The site considered here on the copper resistance protein CopC, from Saccharobesus litoralis, poses a mixed chemical problem. It is formed mostly by loops, in which flexible, nonpolar methionines lie among histidines and asparagines. A binder must cover the former while accommodating the polar groups of the latter.

Target sequence: MKKLLTLLFTLTITFSALGHAKLEAITPSNNAMLMHSPKELALSFNHAVKAVKVVLKKKKGQVVNFSFKPSKHAQKQFKWALPKLSPAMYEVEWTILGSDGHKIKGSSEFMVH

Starting nanobody (VHH) sequence: EVQLVESGGGLVQTGDSLRLSCAASGSTSGISVMAWFRQAPGKQRELVARVRGDGNTYYADFAKVRFTISRDTAKQTVYLQMSSLRPEDTAVYYCAVLVGQTTYWGQGTQVTVSS

In silico complex, binder last:
């Protein structure tokens, strides 16, 4: 009875690790109000993912060029150096590919003053 | 060093208007930006509008037509006039101010729009 219950409890602790990837952190954070141009763009995910597309753009304006390349390997953390950003509202858009083969899209905003 | 007090939230019907107020007190001389954000249940906090010290304004697309941000520099108060309210506008509305590199946040005021 006790040994069988212990075995069942052990078997029921295995969580599925097949949940979709979620963004854990982004730098600059969503809705950040910055007095200075940020030096980097960073994304952190709860699972390793491939970054398929990451776009930084000035709202109502042009795409900002930075050194984005689609990742060769799945990873949890991504960082890119940014050029000097003029005062404006900016949007980051990303498309990632999870280990389950699904693409997940997201966006975030920040303002440079 | 800056304290923010929001007021003017409440329960209203679809199509109603509502004016939110946020009074800033404390070390207010360095405020460069005053802003309104909102957070609906289960959603990320999002910018509604902001006004700079020079009077320049910015609005999120959903707010451009229906909402107006303004400030009273003498009272160090920022307002959000909301018109033609919809159930989708239901959220906690937060005042925020930028002083140097620091953002100060209010506690929020609930706006609920019933159908």
């Amino acid at each position: 009875m006790k040994k069988l219950l212990t075995l069942l409890f052990t078997l029921t602790i295995t969580f599925s690790a097949l949940g979709h990837a979620k963004l854990e952190a982004i730098t600059p954070s969503n809705n950040a109000m910055l007095m200075h141009s940020p030096k980097e763009l960073a994304l952190s995910f709860n699972h390793a993912v491939k970054a398929v597309k990451v776009v930084l753009k000035k709202k109502k304006g042009q795409v900002v060029n930075f050194s984005f390349k689609p990742s060769k390997h799945a990873q949890k953390q991504f960082k890119w150096a940014l050029p000097k950003l003029s005062p404006a509202m900016y949007e980051v858009e990303w498309t990632i590919l999870g280990s389950d083969g699904h693409k997940i899209k997201g966006s975030s905003e920040f303002m440079v003053h | 060093e800056v304290q923010l007090v929001e007021s003017g939230g409440g329960l209203v019907q679809t199509g109603d208007s509502l004016r939110l107020s946020c009074a800033a007190s404390g070390s207010t001389s360095g405020i460069s930006v005053m802003a309104w954000f909102r957070q609906a249940p289960g959603k990320q906090r999002e910018l509604v509008a902001r006004v700079r010290g020079d009077g320049n304004t910015y609005y999120a697309d959903f707010a451009k037509v229906r909402f107006t941000i303004s400030r009273d520099t003498a009272k160090q108060t920022v307002y959000l006039q909301m018109s033609s309210l919809r159930p989708e506008d239901t959220a906690v509305y937060y005042c925020a101010v930028l002083v140097g590199q620091t953002t100060y946040w209010g506690q929020g005021t609930q706006v609920t729009v019933s159908s």

All structures and binding effects below came from computation, and none was measured. Numbering runs sequentially along each chain and follows no antibody scheme. Each mutant was made from, and compared with, the best design up to that point, termed the reference.

In the starting model, binder F37, L98 and T103 lay against target M33, while binder L47, R50 and Y58 covered target M89 and M111.

## Mutant 1: R52T

Consider R52T, which tended to worsen predicted binding. Binder R52, in CDR2, had only grazed target H113, yet with threonine the nanobody could not be placed reliably. So faint a contact did not readily explain the loss.

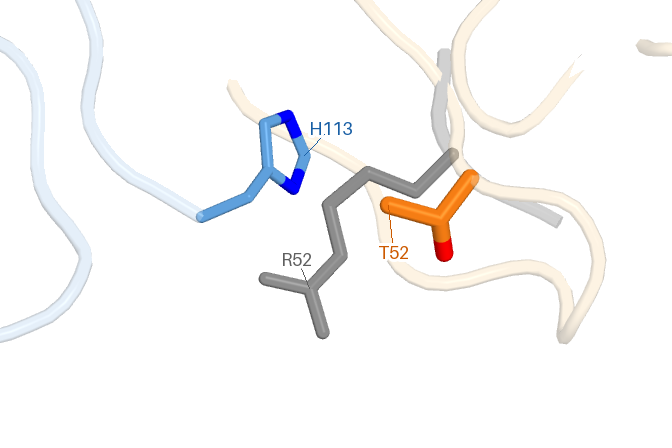
R52T near target H113, with the old side chain in gray, the new one in orange and target residues in blue. Dashes in these pictures mark polar contacts in a single prediction; only those that persist from model to model count as bonds in the text.

## Mutant 2: R50V

R50V likely made the nanobody a looser binder than the reference. Binder R50, also in CDR2, had rested against target M111 and H113, whereas the mutant had no dependable binding geometry. A short, branched valine may have been unable to reach both residues.

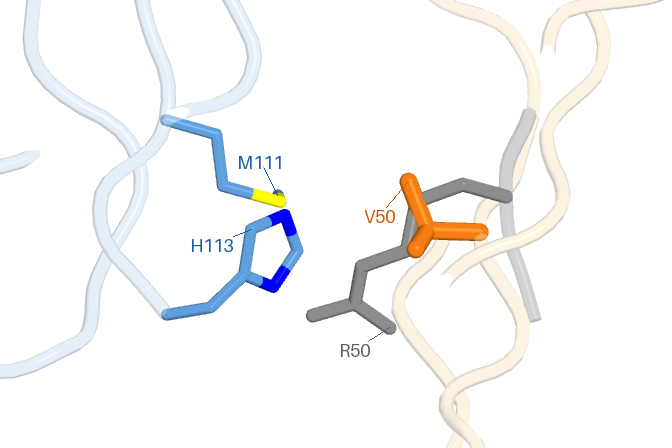
R50V with target M111 and H113.

## Mutant 3: R50H

When R50H was applied, predicted binding went down, and the arrangement of the complex was again uncertain. Histidine is polar but shorter than arginine and usually neutral, so it may have been a poor substitute beside target M111 and H113.

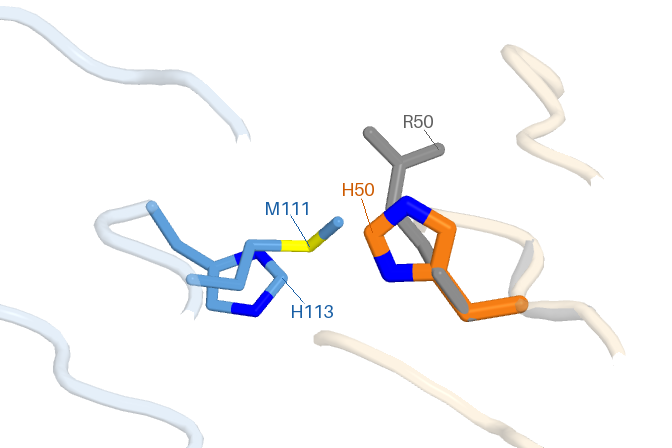
R50H overlaid on the reference pose, with target M111 and H113.

## Mutant 4: V33K/R50Y/R52T/L98Y

After V33K/R50Y/R52T/L98Y, the complex was expected to form less readily. Binder V33 (CDR1) had contacted target H113, and binder L98 (CDR3) target M33 and M35. No reliable model showed what succeeded these contacts. R52T had already been unfavorable alone, but the other contributions could not be separated.

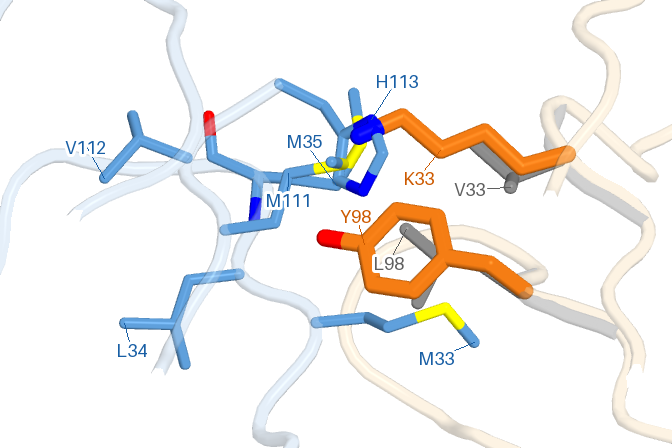
L98Y and V33K overlaid on the reference pose, near target M33, M35 and H113.

## Mutant 5: T103S

For T103S, the computed consequence was weaker binding. Binder T103, in CDR3, had leaned on target M33, and the serine mutant found no well-defined position. Serine keeps the hydroxyl but lacks the methyl group, which may have supplied useful nonpolar contact.

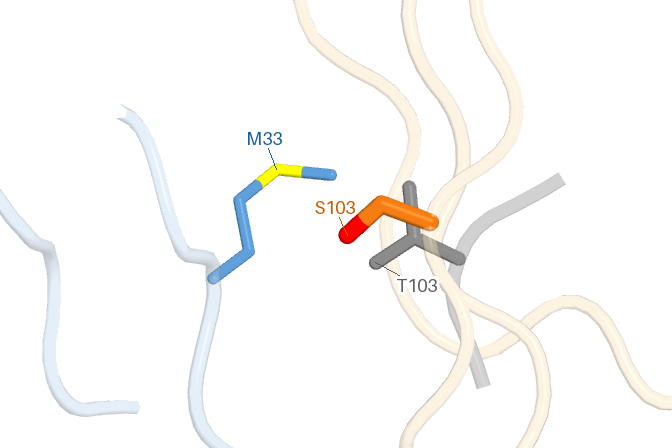
T103S with target M33.

## Mutant 6: Y58F/V97W/L98Y/Q101E

Consider Y58F/V97W/L98Y/Q101E, which tended to weaken modelled binding. Binder Y58 (CDR2) had covered target M89 and M111, while binder V97 and Q101 (CDR3) had brushed target M33 and H36, respectively. The mutant's placement was unresolved. Two larger aromatics in CDR3 may have crowded the methionines, though neither was tested alone.

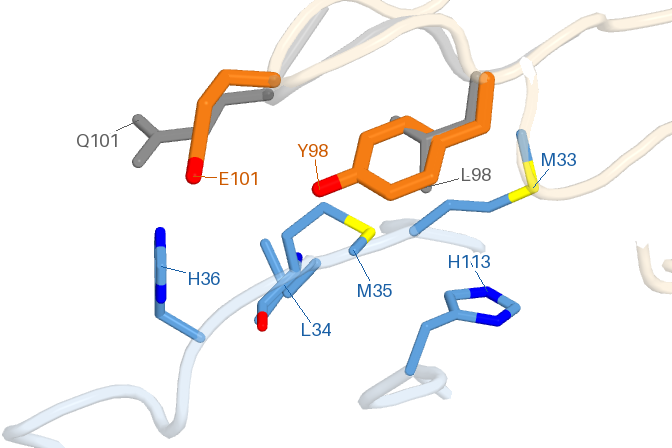
L98Y and Q101E overlaid on the reference pose, near target M33, M35 and H36.

## Mutant 7: S32F

S32F was predicted to make the nanobody a tighter binder. Binder S32, in CDR1, had scarcely reached target M35, whereas phenylalanine settled against both M35 and H113. Aromatic rings pair well with methionine sulfur and with histidine rings, which plausibly accounted for the gain. This mutant became the reference.

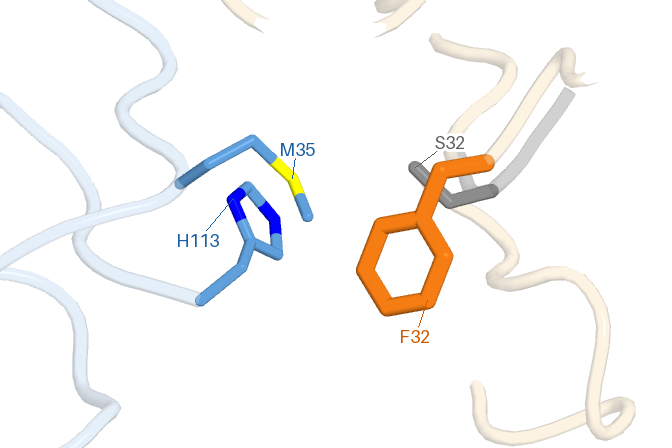
S32F with target M35 and H113.

## Mutant 8: A35E/Y58W/A96S/V97I

When A35E/Y58W/A96S/V97I was applied, predicted binding fell sharply. Binder A35, A96 and V97 had all been at the fringe of target M33, and no trustworthy complex emerged for the mutant. A charge near that methionine, or a larger ring beside target M89 and M111, could each have been costly.

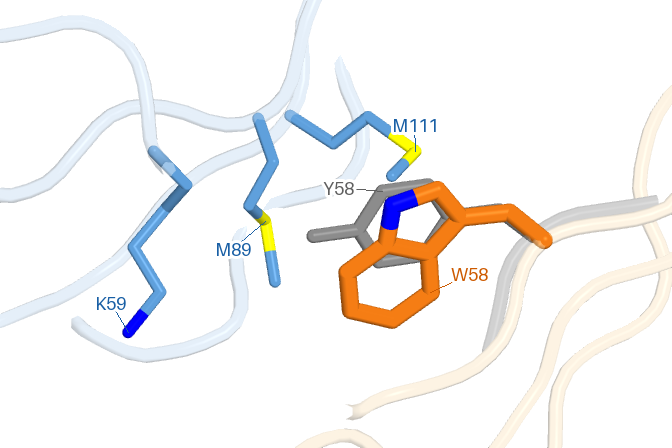
Y58W overlaid on the reference pose, with target K59, M89 and M111.

## Mutant 9: R50G/Y58F/V97F/L98I

With R50G/Y58F/V97F/L98I, the complex was expected to form far less readily, and its geometry was undetermined. Glycine removed the binder side chain that had met target M111, while the CDR3 replacements reshaped the surface facing target M33 and M35. No single cause could be assigned.

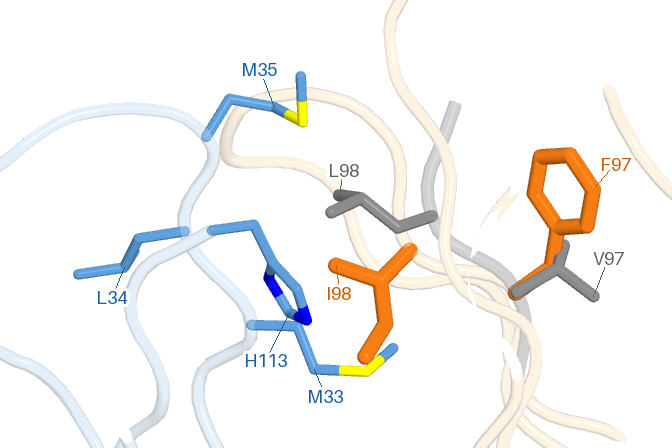
L98I and V97F overlaid on the reference pose, near target M33, M35 and H113.

## Mutant 10: F32T/G53N/Y58A/Q101L

For F32T/G53N/Y58A/Q101L, the computed consequence was much weaker binding. Binder G53 had made no steady contact, but the other replacements removed the rings at binder positions 32 and 58 and the amide through which Q101 now hydrogen-bonded to target H36. These combined losses may explain why no clear binding mode was found.

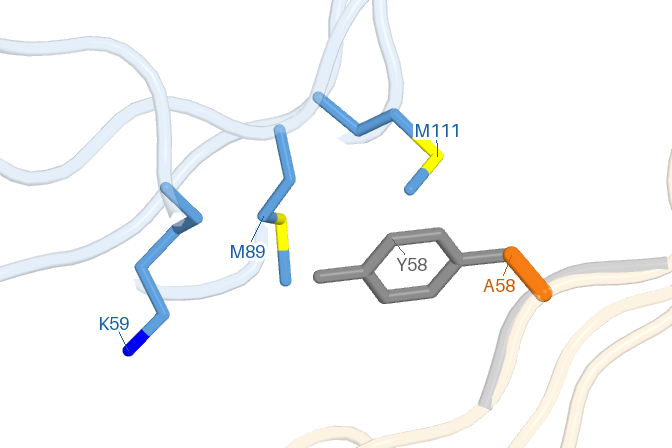
Y58A overlaid on the reference pose, with target K59, M89 and M111.

## Mutant 11: F32L/R50Q/Y58D/L98V

Consider F32L/R50Q/Y58D/L98V, which greatly worsened predicted binding. All four binder positions had contacted target methionines, and the mutant could not be positioned with assurance. Smaller side chains probably offered less cover, and aspartate is a poor chemical match for target M89 and M111.

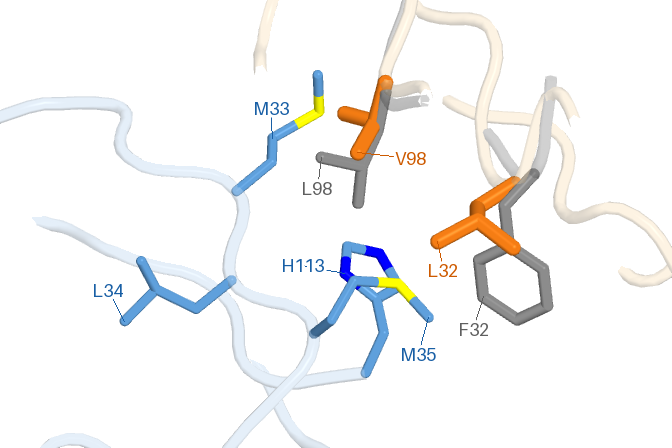
L98V and F32L overlaid on the reference pose, near target M33, M35 and H113.

## Mutant 12: Y58I

Y58I likely made the nanobody a looser binder. Where tyrosine had spanned target M89 and M111, isoleucine only skimmed M89. In this reference, a nonpolar side chain without the ring's reach was apparently insufficient.

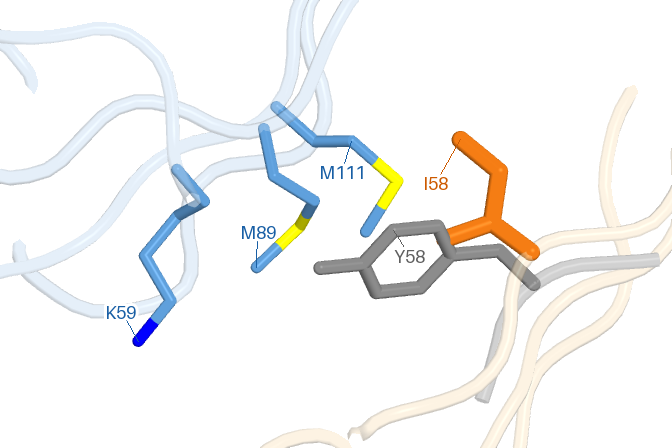
Y58I with target K59, M89 and M111.

## Mutant 13: L98G

When L98G was applied, predicted binding rose markedly. Leucine had lain against target M33 and M35, while glycine hardly met M33, but contacts appeared elsewhere: binder F32 reached target L34, and binder V33 and A35 closed on target M33. Binder Y58 lost its close contact with target M89, and binder R45 lost backbone hydrogen bonds involving target N30 and N31.

Leucine may have propped the surfaces apart, or glycine may have freed CDR3 to adopt a better shape. This mutant became the reference.

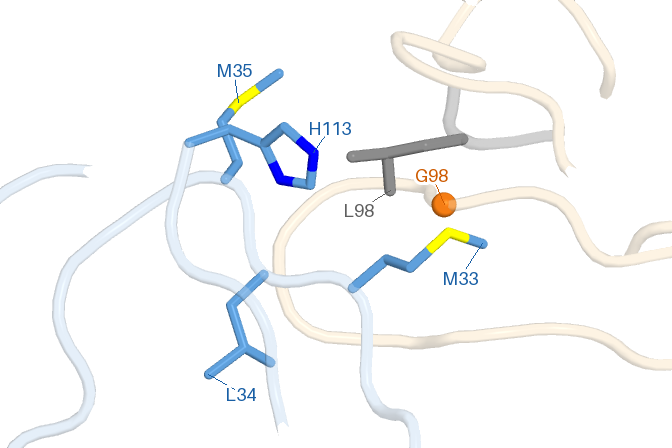
L98G with target M33, L34, M35 and H113.

## Mutant 14: R52K/Y58I/G100R/Q101M

After R52K/Y58I/G100R/Q101M, the complex was expected to form more readily. Binder K52 contacted target H113 as arginine had, and R100 kept the main-chain hydrogen bond that glycine had made with target M35. Binder M101 gave up glutamine's hydrogen bonds to the backbone of target M35 and H36, but extended its contact from L34 and H36 to P38. Binder R50 gained a hydrogen bond to target H113.

I58 made no lasting contact, but the tyrosine had already drifted almost clear of target M89, perhaps making it easier to replace than before. No replacement could be credited individually, and all four were carried into the new reference.

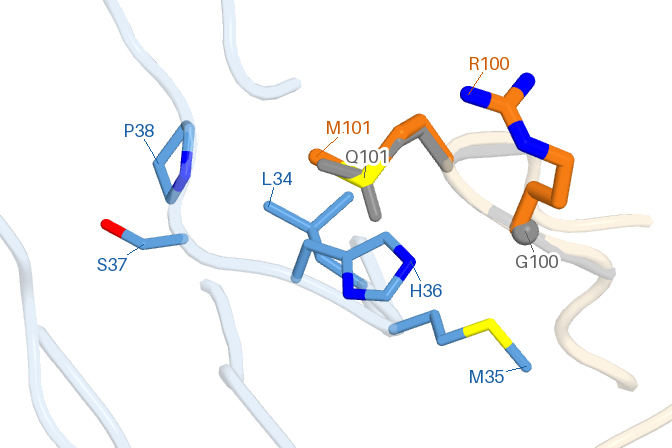
Q101M and G100R along the target loop from L34 to P38.

## Mutant 15: V33T/R50L/V97F/M101E

For V33T/R50L/V97F/M101E, the computed consequence was far weaker binding. Binder T33 and F97 preserved their predecessors' contacts, and F32 additionally met target M33. However, binder L50 kept target M111 without the hydrogen bond to H113, and E101 traded contact with target L34, H36 and P38 for a hydrogen bond to H36. The main-chain bond between binder R100 and target M35 also disappeared, suggesting a weakened hold on that loop.

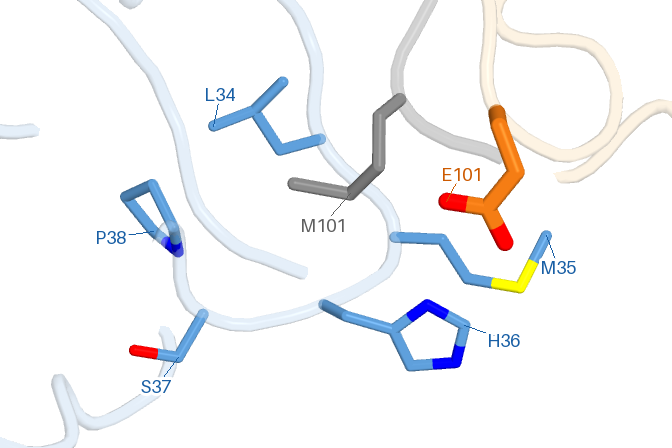
M101E along the target loop from L34 to P38.

## Mutant 16: F32N

Consider F32N, which tended to worsen predicted binding. Phenylalanine had bridged target L34, M35 and H113, whereas asparagine retained only M35. As with the original serine, a small polar side chain seemed unable to fill this space.

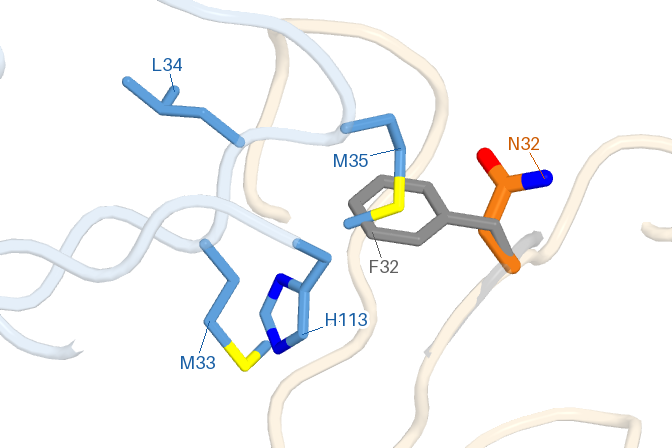
F32N with target M33, L34, M35 and H113.

## Mutant 17: F32T/V33I/G98L/M101L

F32T/V33I/G98L/M101L likely made the nanobody a much looser binder, and left no credible model of the complex. It removed the ring facing target L34, M35 and H113 and restored leucine near target M33, undoing two earlier gains. The effects of binder I33 and L101 remained unknown.

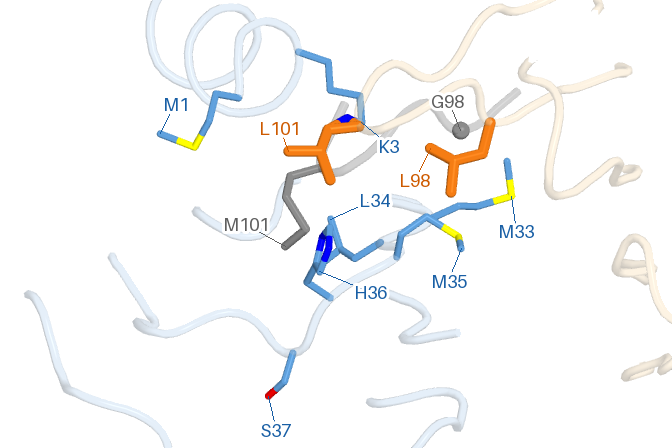
M101L and G98L near target M33, L34, M35 and H36.

## Mutant 18: F32W/V33T/V97Q/R100S

When F32W/V33T/V97Q/R100S was applied, predicted binding dropped steeply, and the binding mode was uncertain. Tryptophan may have been too large for the space by target L34, M35 and H113, while binder T33 and Q97 added polarity near target M33. Serine could in principle have kept the main-chain bond of binder position 100.

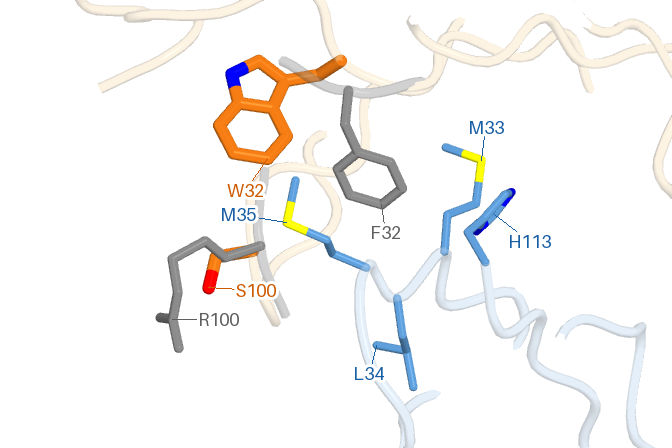
R100S and F32W overlaid on the reference pose, near target L34, M35 and H113.

## Mutant 19: F32L/V33Q/M101H/T103L

With F32L/V33Q/M101H/T103L, the complex was expected to form far less readily, and it could not be modelled reliably. Leucine lacked the hydroxyl with which binder T103 now hydrogen-bonded to the backbone of target M33. The binder also lost its ring at position 32 and took polar residues at 33 and 101, so the cause remained unassigned.

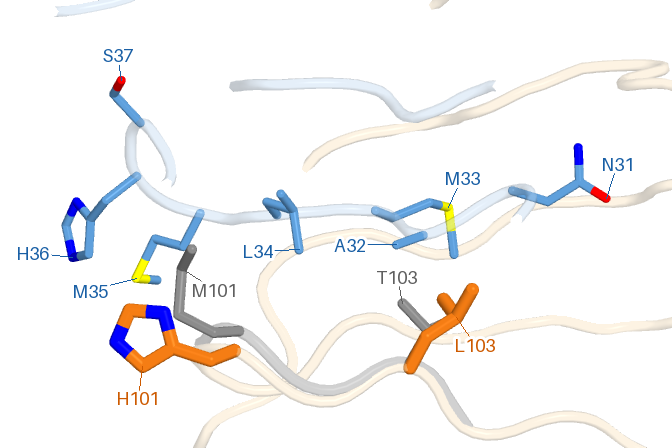
M101H and T103L overlaid on the reference pose, along the target loop from N31 to S37.

## The resulting design

The best design was mutant 14, carrying S32F/R52K/Y58I/L98G/G100R/Q101M. It had a confidently modelled interface and was predicted to bind far better than the starting nanobody.

Final sequence: EVQLVESGGGLVQTGDSLRLSCAASGSTSGIFVMAWFRQAPGKQRELVARVKGDGNTIYADFAKVRFTISRDTAKQTVYLQMSSLRPEDTAVYYCAVGVRMTTYWGQGTQVTVSS

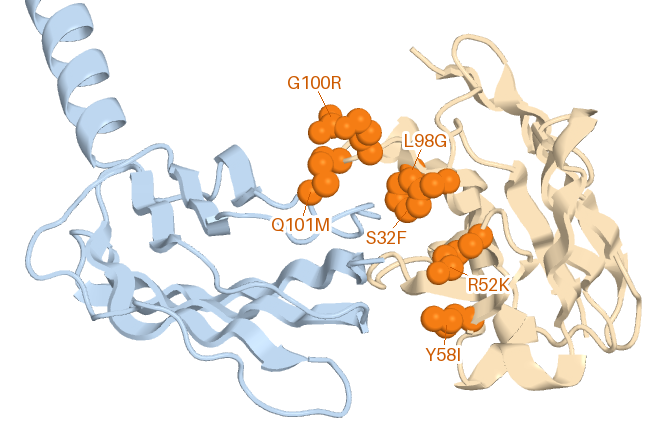
The final complex, with the target in pale blue, the binder in pale orange and side chains that differ from the start as orange spheres.

## What the predictions favor

The predictions favored a close fit around target M33 to H36 and H113. The clearest preferences in the binder were phenylalanine at position 32, bridging target L34, M35 and H113, and glycine at 98, which appeared to let binder V33 and A35 approach target M33. Arginine at 50, reaching target M111 and H113, and threonine at 103, bonded to the backbone of target M33, were also preferred. Long side chains at binder 52 and 101, beside target H113 and P38 respectively, were compatible with the best fit, although lysine and methionine were never tested there alone. Binder position 100 bonded through its main chain.

The framework completed the final interface. Binder F37, R45 and W105 surrounded target N31, binder L47 met target M89, and binder D61 formed a salt bridge with target K60.

The predictions argued against small polar residues at binder 32, leucine at 98, and shorter side chains at 50, 52 or 103. The ring at binder 58 appeared worth keeping while it lay against target M89 and M111.